Client: The target is phospholipase A2 from Testudines: MKSLFAVTLLIACTLSEAQGSLLEFRKMINQATSKSALLSYYGYGCYCASDGRGEPKDATDWCCHAHHCCYKRLKSSGCSGSRQRYSYTYKDGNILCALGGWCEEQVCDCDKNTALCLERNLKTFNNRYVRYRDRKCTGFTPRC
The starting antibody Fv is: VH: EVQLLESGGGLVQPGGSLRLSCAASGFTVSNFLMNWVRQAPGKGLEWVSSISLGDGNTYYADSVKGRFTISRDNSKNTLYLQMNSLRAEDTAVYYCAGLNLDIQVDVWGQGTTVTVSS VL: DIQMTQSPSSLSASVGDRVTITCRSSQRIGILLNWYQQKPGKAPKLLIFVASSLYSGVPSRFRGSGSETDFTLTISGLQPEDSATYYCQQLWSNRHTFGGGTKVEIK

Structure prediction before any mutation:
């Protein structure tokens, strides 16, 4: 484990966990969409960076809402979506999740379905929603 | 191995023009956020201009907007900075840099020196 | 433009010391902040990307932390080769401004 410390009691394992599944998911999004996960999707609309609230802005934002719901279901089943590592292959537009533990496979499926959803909705991707302000997220919050 | 190699720097009079080139190898420039960053003698780093991966949108620091133009030639895998109406304050080492946060690659050239003086 | 304020502007420390450098942004930038190291006459090298992720090949004594407006680079167990100037850069806006730099010298 890394020995780097902040002055506070922040733990190196927290940093490693933040890098885990989010690194696979970010790469998967880049492969499927040819867009940067961090520069194009981080903070897109109302749901692509956080739990979110309000009415999703468009089809791309709905993909992120569904991803949030998928991780929420897995959390109730004992899986930490953002902290779960997994393996996959990307070939000819297809994402194949590797066999593994149940949480590995389920988290990979959540990420896969979202990456493909983002790809399907590239035609309506709107730069106005990139890095969108939370205060503009109004209306009814859709339930999972 | 990924590499960037800048060229085209030199001495130029105020009001003059210069074109910098940045040849890339080991990666495709259109897949990276490409930047020009400059550093005046004894000073810190100053972001000058960027061209986005994919769609190729361009952005400029206020200090150079209207005078500098960033571009890329995908067939030559090369980034350019056209610098017009040069001023003494444009004197700096100019770095070419490429960044892809999603695959975690950062690459810088060694820099090319631009000197603007009469 | 988003202003990035680094502190301190310079420091002097001994081999083995723990060094802390801060970077504060004029607005919230999430985690879109990189840390660079630059030695005289050389191009900058990436140390930390997106606030806290250690770049490949960078020694584990380097650690990034923080989010939104307040970010920290920590060097635990300072080494002679860490004598350099350190810069933060935000990537939240499309105008990717740098901090003013922090020069680290070995006593």
């Amino acid at each position: 484990m890394k020995s780097l410390f902040a002055v506070t009691l922040l733990i190196a394992c927290t940093l490693s966990e933040a890098q885990g599944s989010l690194l696979e998911f970010r790469k998967m999004i880049n492969q499927a969409t040819s867009k940067s996960a961090l520069l194009s999707y981080y903070g897109y609309g109302c749901y692509c960076a956080s739990d979110g609230r309000g009415e999703p802005k468009d089809a791309t934002d709905w993909c992120c809402h569904a991803h949030h719901c998928c991780y929420k279901r897995l959390k109730s089943s004992g899986c930490s979506g953002s902290r779960q590592r997994y393996s996959y292959t990307y070939k000819d537009g297809n994402i194949l999740c590797a066999l593994g533990g149940w949480c590995e496979e389920q988290v990979c499926d959540c990420d896969k379905n979202t990456a493909l959803c983002l790809e399907r909705n590239l035609k309506t991707f709107n730069n106005r929603y990139v890095r969108y302000r939370d205060r503009k997220c109004t209306g009814f919050t859709p339930r999972c | 191995e990924v590499q960037l190699l800048e060229s085209g720097g030199g001495l130029v009079q105020p009001g003059g023009s210069l074109r910098l080139s940045c040849a890339a190898s080991g990666f495709t420039v259109s897949n990276f956020l490409m930047n020009w960053v400059r550093q005046a003698p004894g000073k810190g780093l100053e972001w000058v201009s960027s061209i986005s991966l994919g769609d190729g949108n361009t952005y400029y620091a206020d200090s150079v907007k209207g005078r500098f133009t960033i571009s890329r030639d995908n067939s030559k895998n090369t980034l350019y900075l056209q610098m017009n109406s040069l001023r003494a304050e444009d004197t700096a080492v100019y770095y070419c840099a490429g960044l892809n946060l999603d695959i975690q690659v950062d690459v810088w050239g060694q820099g090319t020196t631009v000197t603007v003086s009469s | 433009d988003i202003q990035m304020t680094q502190s301190p502007s310079s420091l002097s420390a001994s081999v083995g010391d723990r060094v802390t450098i801060t970077c504060r942004s004029s607005q919230r930038i999430g985690i879109l902040l990189n840390w660079y190291q630059q030695k005289p006459g050389k191009a900058p090298k990436l140390l930390i990307f997106v606030a806290s992720s250690l770049y490949s090949g960078v020694p584990s004594r380097f650690r990034g932390s923080g989010s939104e407006t307040d970010f920290t680079l920590t060097i635990s167990g300072l080494q002679p080769e860490d004598s350099a100037t350190y810069y933060c850069q935000q990537l939240w806006s499309n105008r990717h401004t740098f901090g003013g730099g922090t020069k680290v010298e070995i006593k």

Consultant: All structures and binding outcomes here are computed predictions, not measurements.

Client: Numbering each chain sequentially, the first trial is light G30K. Gly30, in CDR-L1, only grazes target Tyr42. What happens?

Consultant: Predicted affinity is about the same, so the starting design remains the parent sequence. Lys30 rests against Tyr42 and forms a salt bridge with target Asp134. The pose shifts, adding hydrogen bonds to target Arg133 but separating heavy Leu101 from target Leu39 and light Trp92 from Tyr42. The gains and losses may cancel.

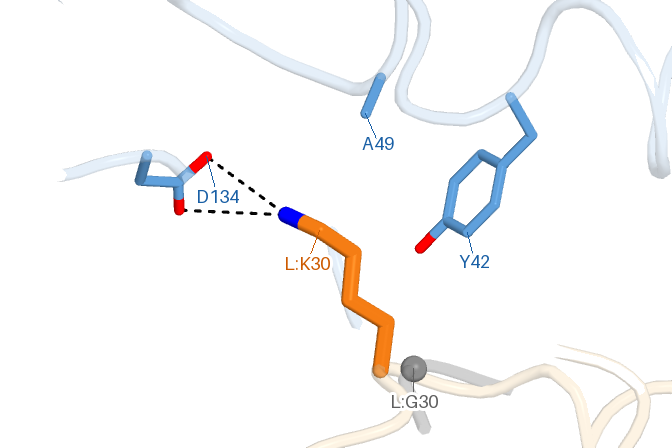
Light G30K, with the old residue gray, the new one orange, and target Tyr42, Ala49 and Asp134 blue. In every panel, a dashed line is a polar contact in that particular model; only those that persist from model to model count as bonds in the text.

Client: What about heavy D102G? In CDR-H3, Asp102 touches target Asn30, Ser36 and Ala37, and hydrogen-bonds to Ser36 and the backbone of Ala37 and Leu38.

Consultant: That variant is predicted to bind far worse, and no reliable pose emerges. A carboxylate is well suited to accepting hydrogen bonds from a hydroxyl and backbone amides, so glycine probably removes a central anchor.

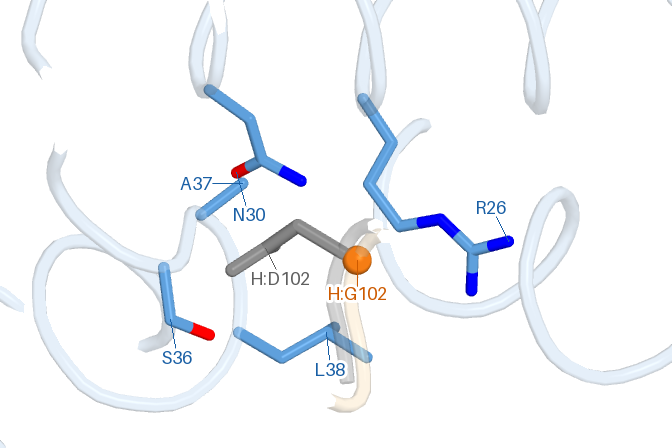
Heavy D102G with target Arg26, Asn30, Ser36, Ala37 and Leu38.

Client: Light Y55H changes a CDR-L2 tyrosine with no consistent target contact. Does it matter?

Consultant: The predicted effect is positive, and Y55H enters the parent sequence. The pose shifts, but His55 makes no consistent contact either, so the contacts do not explain the gain.

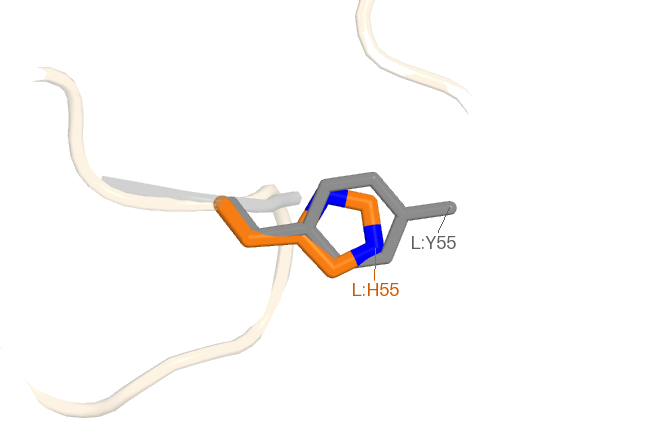
Light Y55H, with no target residue close enough to draw.

Client: And heavy N100D? Asn100 sits in CDR-H3 without a stable hold on the target.

Consultant: The predicted effect is neutral, so Asn100 stays. The aspartate finds no partner, and although heavy Asp102 gains packing against target Leu38, that apparently adds little.

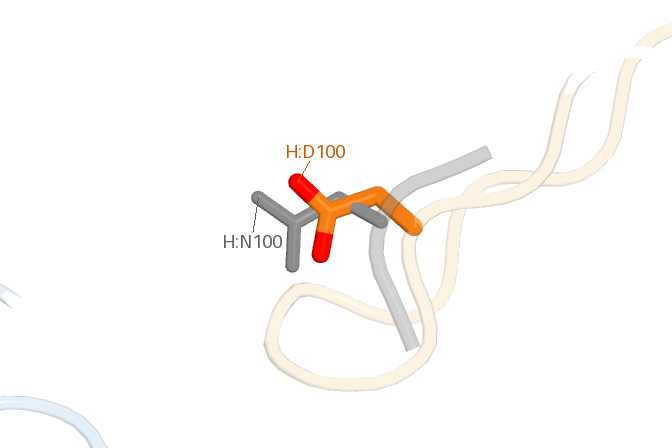
Heavy N100D, with no target residue in range.

Client: Heavy Gln104, in the same loop, brushes target Leu23. How does Q104R fare?

Consultant: Predicted affinity decreases, and the change is dropped. Arg104 only skims target Ser16 and Leu23. It may be costly to bring a charge near a hydrophobic side chain without an acidic partner.

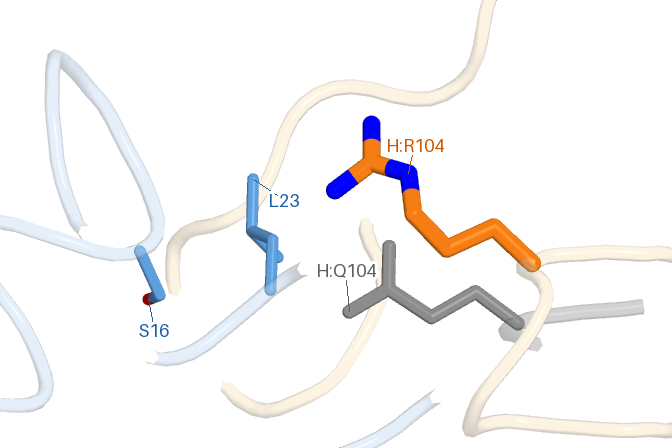
Heavy Q104R beside target Ser16 and Leu23.

Client: Light G30L returns to the glycine that grazes target Tyr42. What does leucine do?

Consultant: It is expected to reduce affinity, so Gly30 remains. Leu30 lies against Tyr42, while light Trp92 loses its contact with that ring. Lysine causes the same loss, suggesting that side chains here compete with Trp92, and leucine has no salt bridge to compensate.

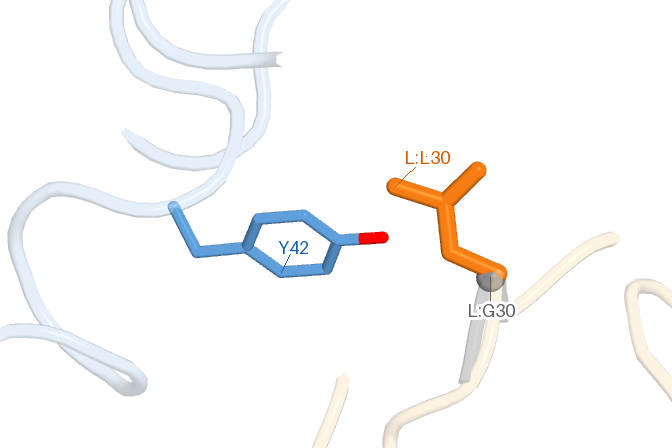
Light G30L near target Tyr42, with the old binder overlaid on the new pose.

Client: Next door, light Ile31 packs against target Tyr42 and hydrogen-bonds to it through its own backbone. What of I31L?

Consultant: It is predicted to bind worse and is set aside. Leu31 hardly reaches Tyr42, the hydrogen bond disappears, and light Trp92 also leaves the ring. Isoleucine's branch close to the backbone may hold the local shape that Tyr42 fits.

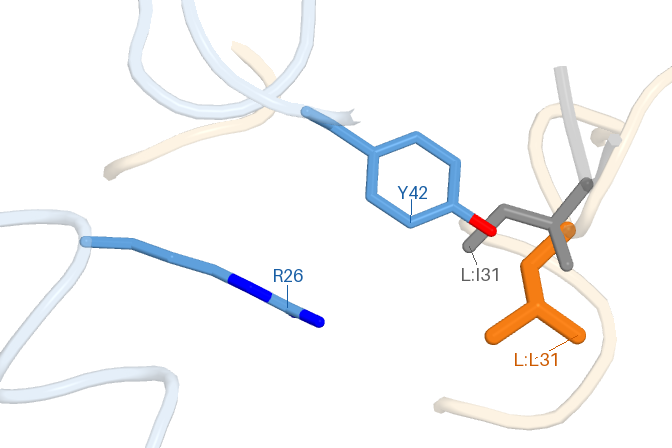
Light I31L with target Arg26 and Tyr42.

Client: Light R95P replaces a CDR-L3 arginine that has no lasting contact with the target. What is the result?

Consultant: Predicted affinity increases, so the parent sequence now carries light Y55H/R95P. Pro95 makes no lasting contact, and light Asn94 actually loses its hydrogen bond to target Arg131. Proline might stiffen the loop favorably, but the contacts offer no explanation.

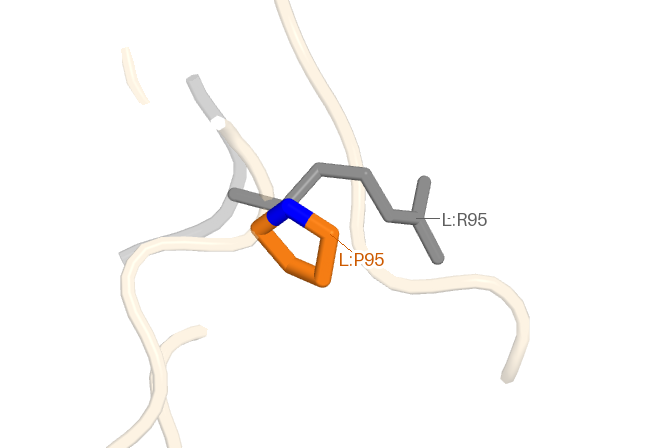
Light R95P, with the old binder overlaid on the new pose and no target residue nearby.

Client: Heavy N100E revisits the asparagine with no stable target contact. How does it compare?

Consultant: The predicted effect is negative, and Asn100 is kept. Glu100 just reaches target Asn30. Heavy Asp102 gains packing with target Leu38 and light Arg28 pairs with target Asp134, but heavy Leu53 leaves target Ser36. Since aspartate is tolerated in the earlier parent sequence, length seems a likelier problem than charge alone.

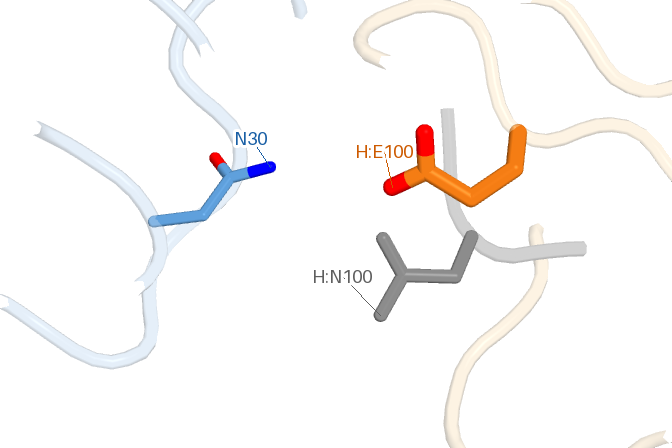
Heavy N100E beside target Asn30.

Client: Heavy Leu53, in CDR-H2, leans on target Ser36. What comes of L53Q?

Consultant: Predicted binding is essentially unchanged, and the parent sequence stands. Gln53 still meets Ser36, so this spot seems to accept polar or nonpolar side chains. Elsewhere, heavy Gln104 loses the packing it now has against target Leu23, and light Ile31 loses its hydrogen bond to target Tyr42, without evident net cost.

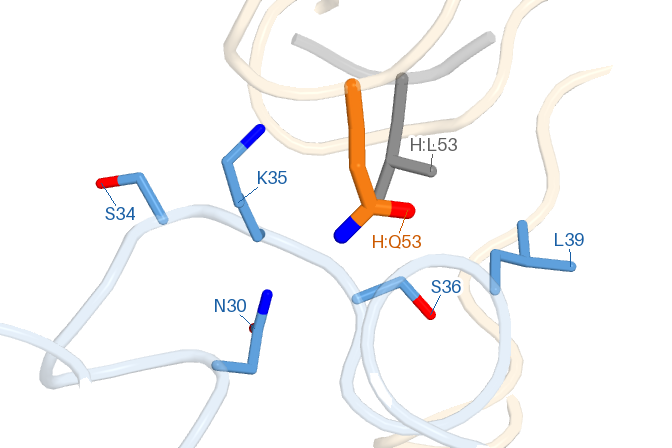
Heavy L53Q with target Asn30, Ser34, Lys35, Ser36 and Leu39.

Client: In the parent sequence, light Leu32 of CDR-L1 touches target Leu38 and Tyr42. What about L32K?

Consultant: Predicted affinity decreases sharply, so leucine stays. The complex has no dependable pose. Lysine would probably bury a charge against a hydrophobic patch, giving up water with nothing to pair with.

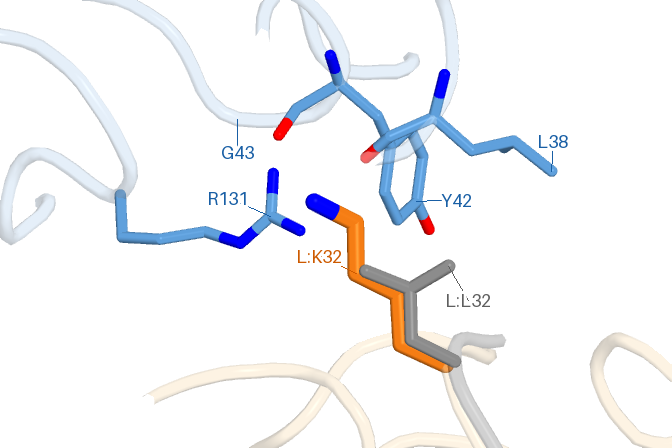
Light L32K overlaid on the earlier pose, with target Leu38, Tyr42, Gly43 and Arg131.

Client: Heavy Leu101, in CDR-H3, sits against target Leu38 and Leu39. How does L101R do?

Consultant: This variant is predicted to bind worse and is not kept. In a shifted pose, Arg101 turns to target Asn30, Ser34, Lys35 and Ser36, making hydrogen bonds there, while heavy Ile103 takes over the two leucines. Heavy Asp102 gains a hydrogen bond to Asn30, but both it and heavy Leu53 lose Ser36. The new polar contacts apparently cannot repay the disruption.

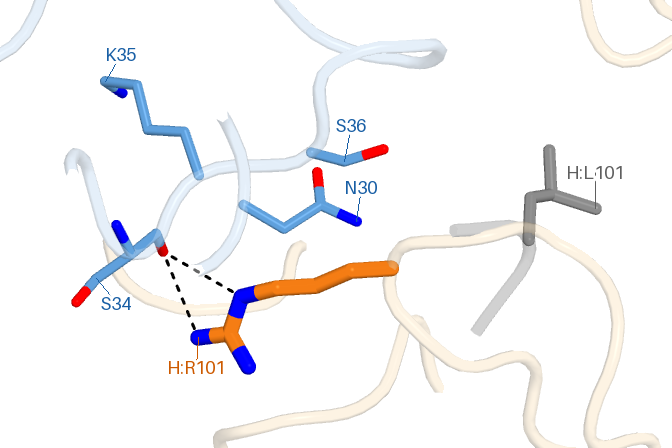
Heavy L101R with target Asn30, Ser34, Lys35 and Ser36, the old binder overlaid on the new pose.

Client: Light L32F puts an aromatic ring where leucine meets target Leu38 and Tyr42. What follows?

Consultant: The predicted effect is strongly negative, and Leu32 is retained. Phe32 keeps both contacts and adds target Leu39, but the pose moves. Heavy Leu33, Leu101 and Gln104 lose target Leu39, Leu38 and Leu23, respectively. The ring likely crowds out the heavy chain. Taken with lysine, this suggests the site needs both nonpolar character and modest size.

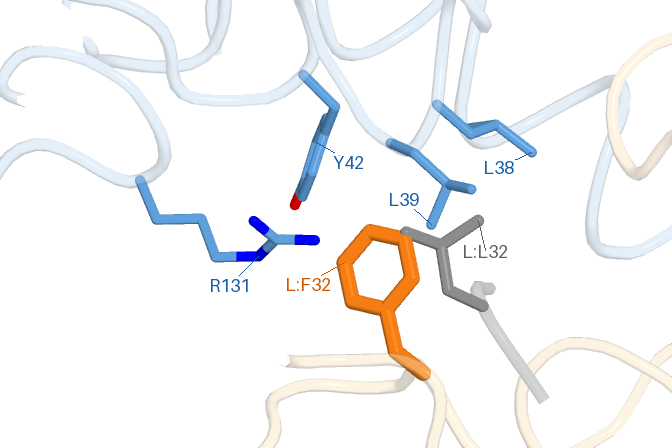
Light L32F among target Leu38, Leu39, Tyr42 and Arg131.

Client: Heavy I103F puts the same ring in CDR-H3, where Ile103 has no persistent target contact. What happens there?

Consultant: It is expected to enhance affinity, and it joins the parent sequence. Phe103 lies against Lys27, Asn30 and Gln31 on a target helix. The ring probably spans a gap that isoleucine cannot, and even these polar residues offer carbon stems to pack against.

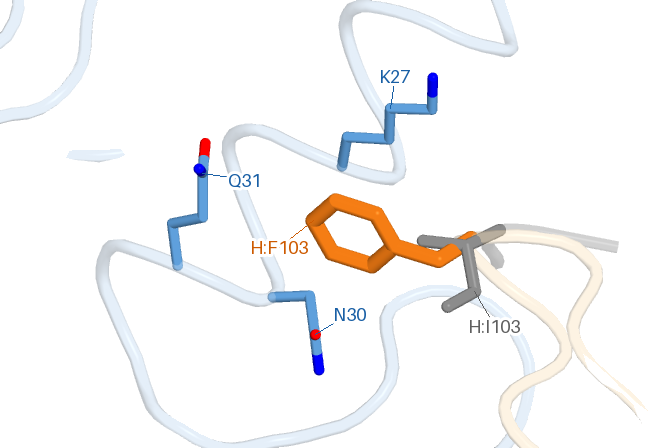
Heavy I103F with target Lys27, Asn30 and Gln31.

Client: Its neighbor, heavy Gln104, rests on target Leu23. What does Q104P do?

Consultant: It is predicted to bind much worse, so glutamine remains. Pro104 has no firm target contact, and heavy Phe103 loses target Gln31. Proline may distort the loop, and like arginine it fails to pack well against Leu23.

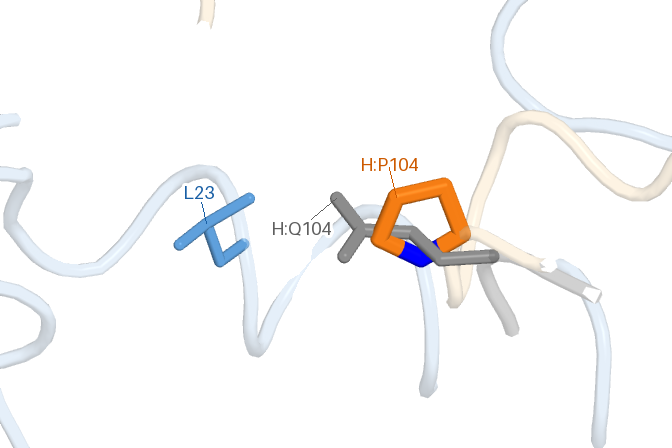
Heavy Q104P near target Leu23.

Client: Light Trp92, in CDR-L3, contacts target Tyr42 and Arg131, and its backbone hydrogen-bonds to Arg131. What about W92F?

Consultant: That change is expected to reduce affinity greatly and is discarded. Phe92 preserves the interactions with Arg131 but loses Tyr42. The pose shifts, and heavy Leu53 comes off target Ser36. The larger indole seems necessary to reach Tyr42 and Arg131 together.

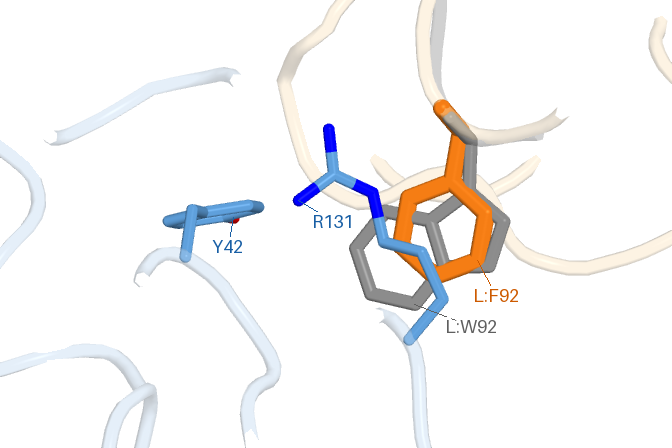
Light W92F with target Tyr42 and Arg131, the old binder overlaid on the new pose.

Client: Which design is best overall?

Consultant: The one with heavy I103F and light Y55H/R95P, which is predicted to bind far better than the start, with a confidently modelled interface: VH: EVQLLESGGGLVQPGGSLRLSCAASGFTVSNFLMNWVRQAPGKGLEWVSSISLGDGNTYYADSVKGRFTISRDNSKNTLYLQMNSLRAEDTAVYYCAGLNLDFQVDVWGQGTTVTVSS VL: DIQMTQSPSSLSASVGDRVTITCRSSQRIGILLNWYQQKPGKAPKLLIFVASSLHSGVPSRFRGSGSETDFTLTISGLQPEDSATYYCQQLWSNPHTFGGGTKVEIK

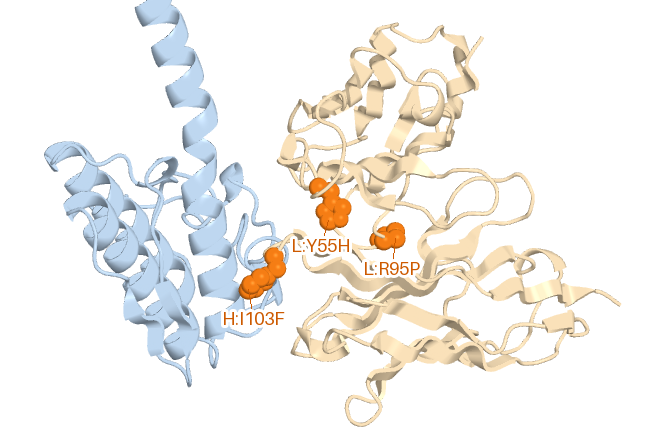
The final complex, with the target pale blue, the binder pale orange and the changed side chains as orange spheres.

Client: So what does this target want from a binder?

Consultant: The predictions favor a polar anchor beside closely fitted hydrophobic packing. Heavy Asp102 supplies the anchor, hydrogen-bonding to the target loop from Ser36 to Leu38. Medium-sized aliphatic side chains, heavy Leu101 and light Ile31 and Leu32, cover target Leu38, Leu39 and Tyr42. Aromatic rings suit the places that need reach: light Trp92 bridges target Tyr42 and Arg131, and heavy Phe103 meets the target helix, with heavy Gln104 alongside on target Leu23. Light His55 and Pro95 are also favored, though neither steadily touches the target.

They disfavor removing the anchor, putting positive charge at light 32 or heavy 101 and 104, enlarging light Leu32, or shrinking light Trp92. Also avoid proline at heavy 104, glutamate at heavy 100, and leucine at light 30 or 31. Changes that add contacts while displacing the existing packing bring no predicted gain here.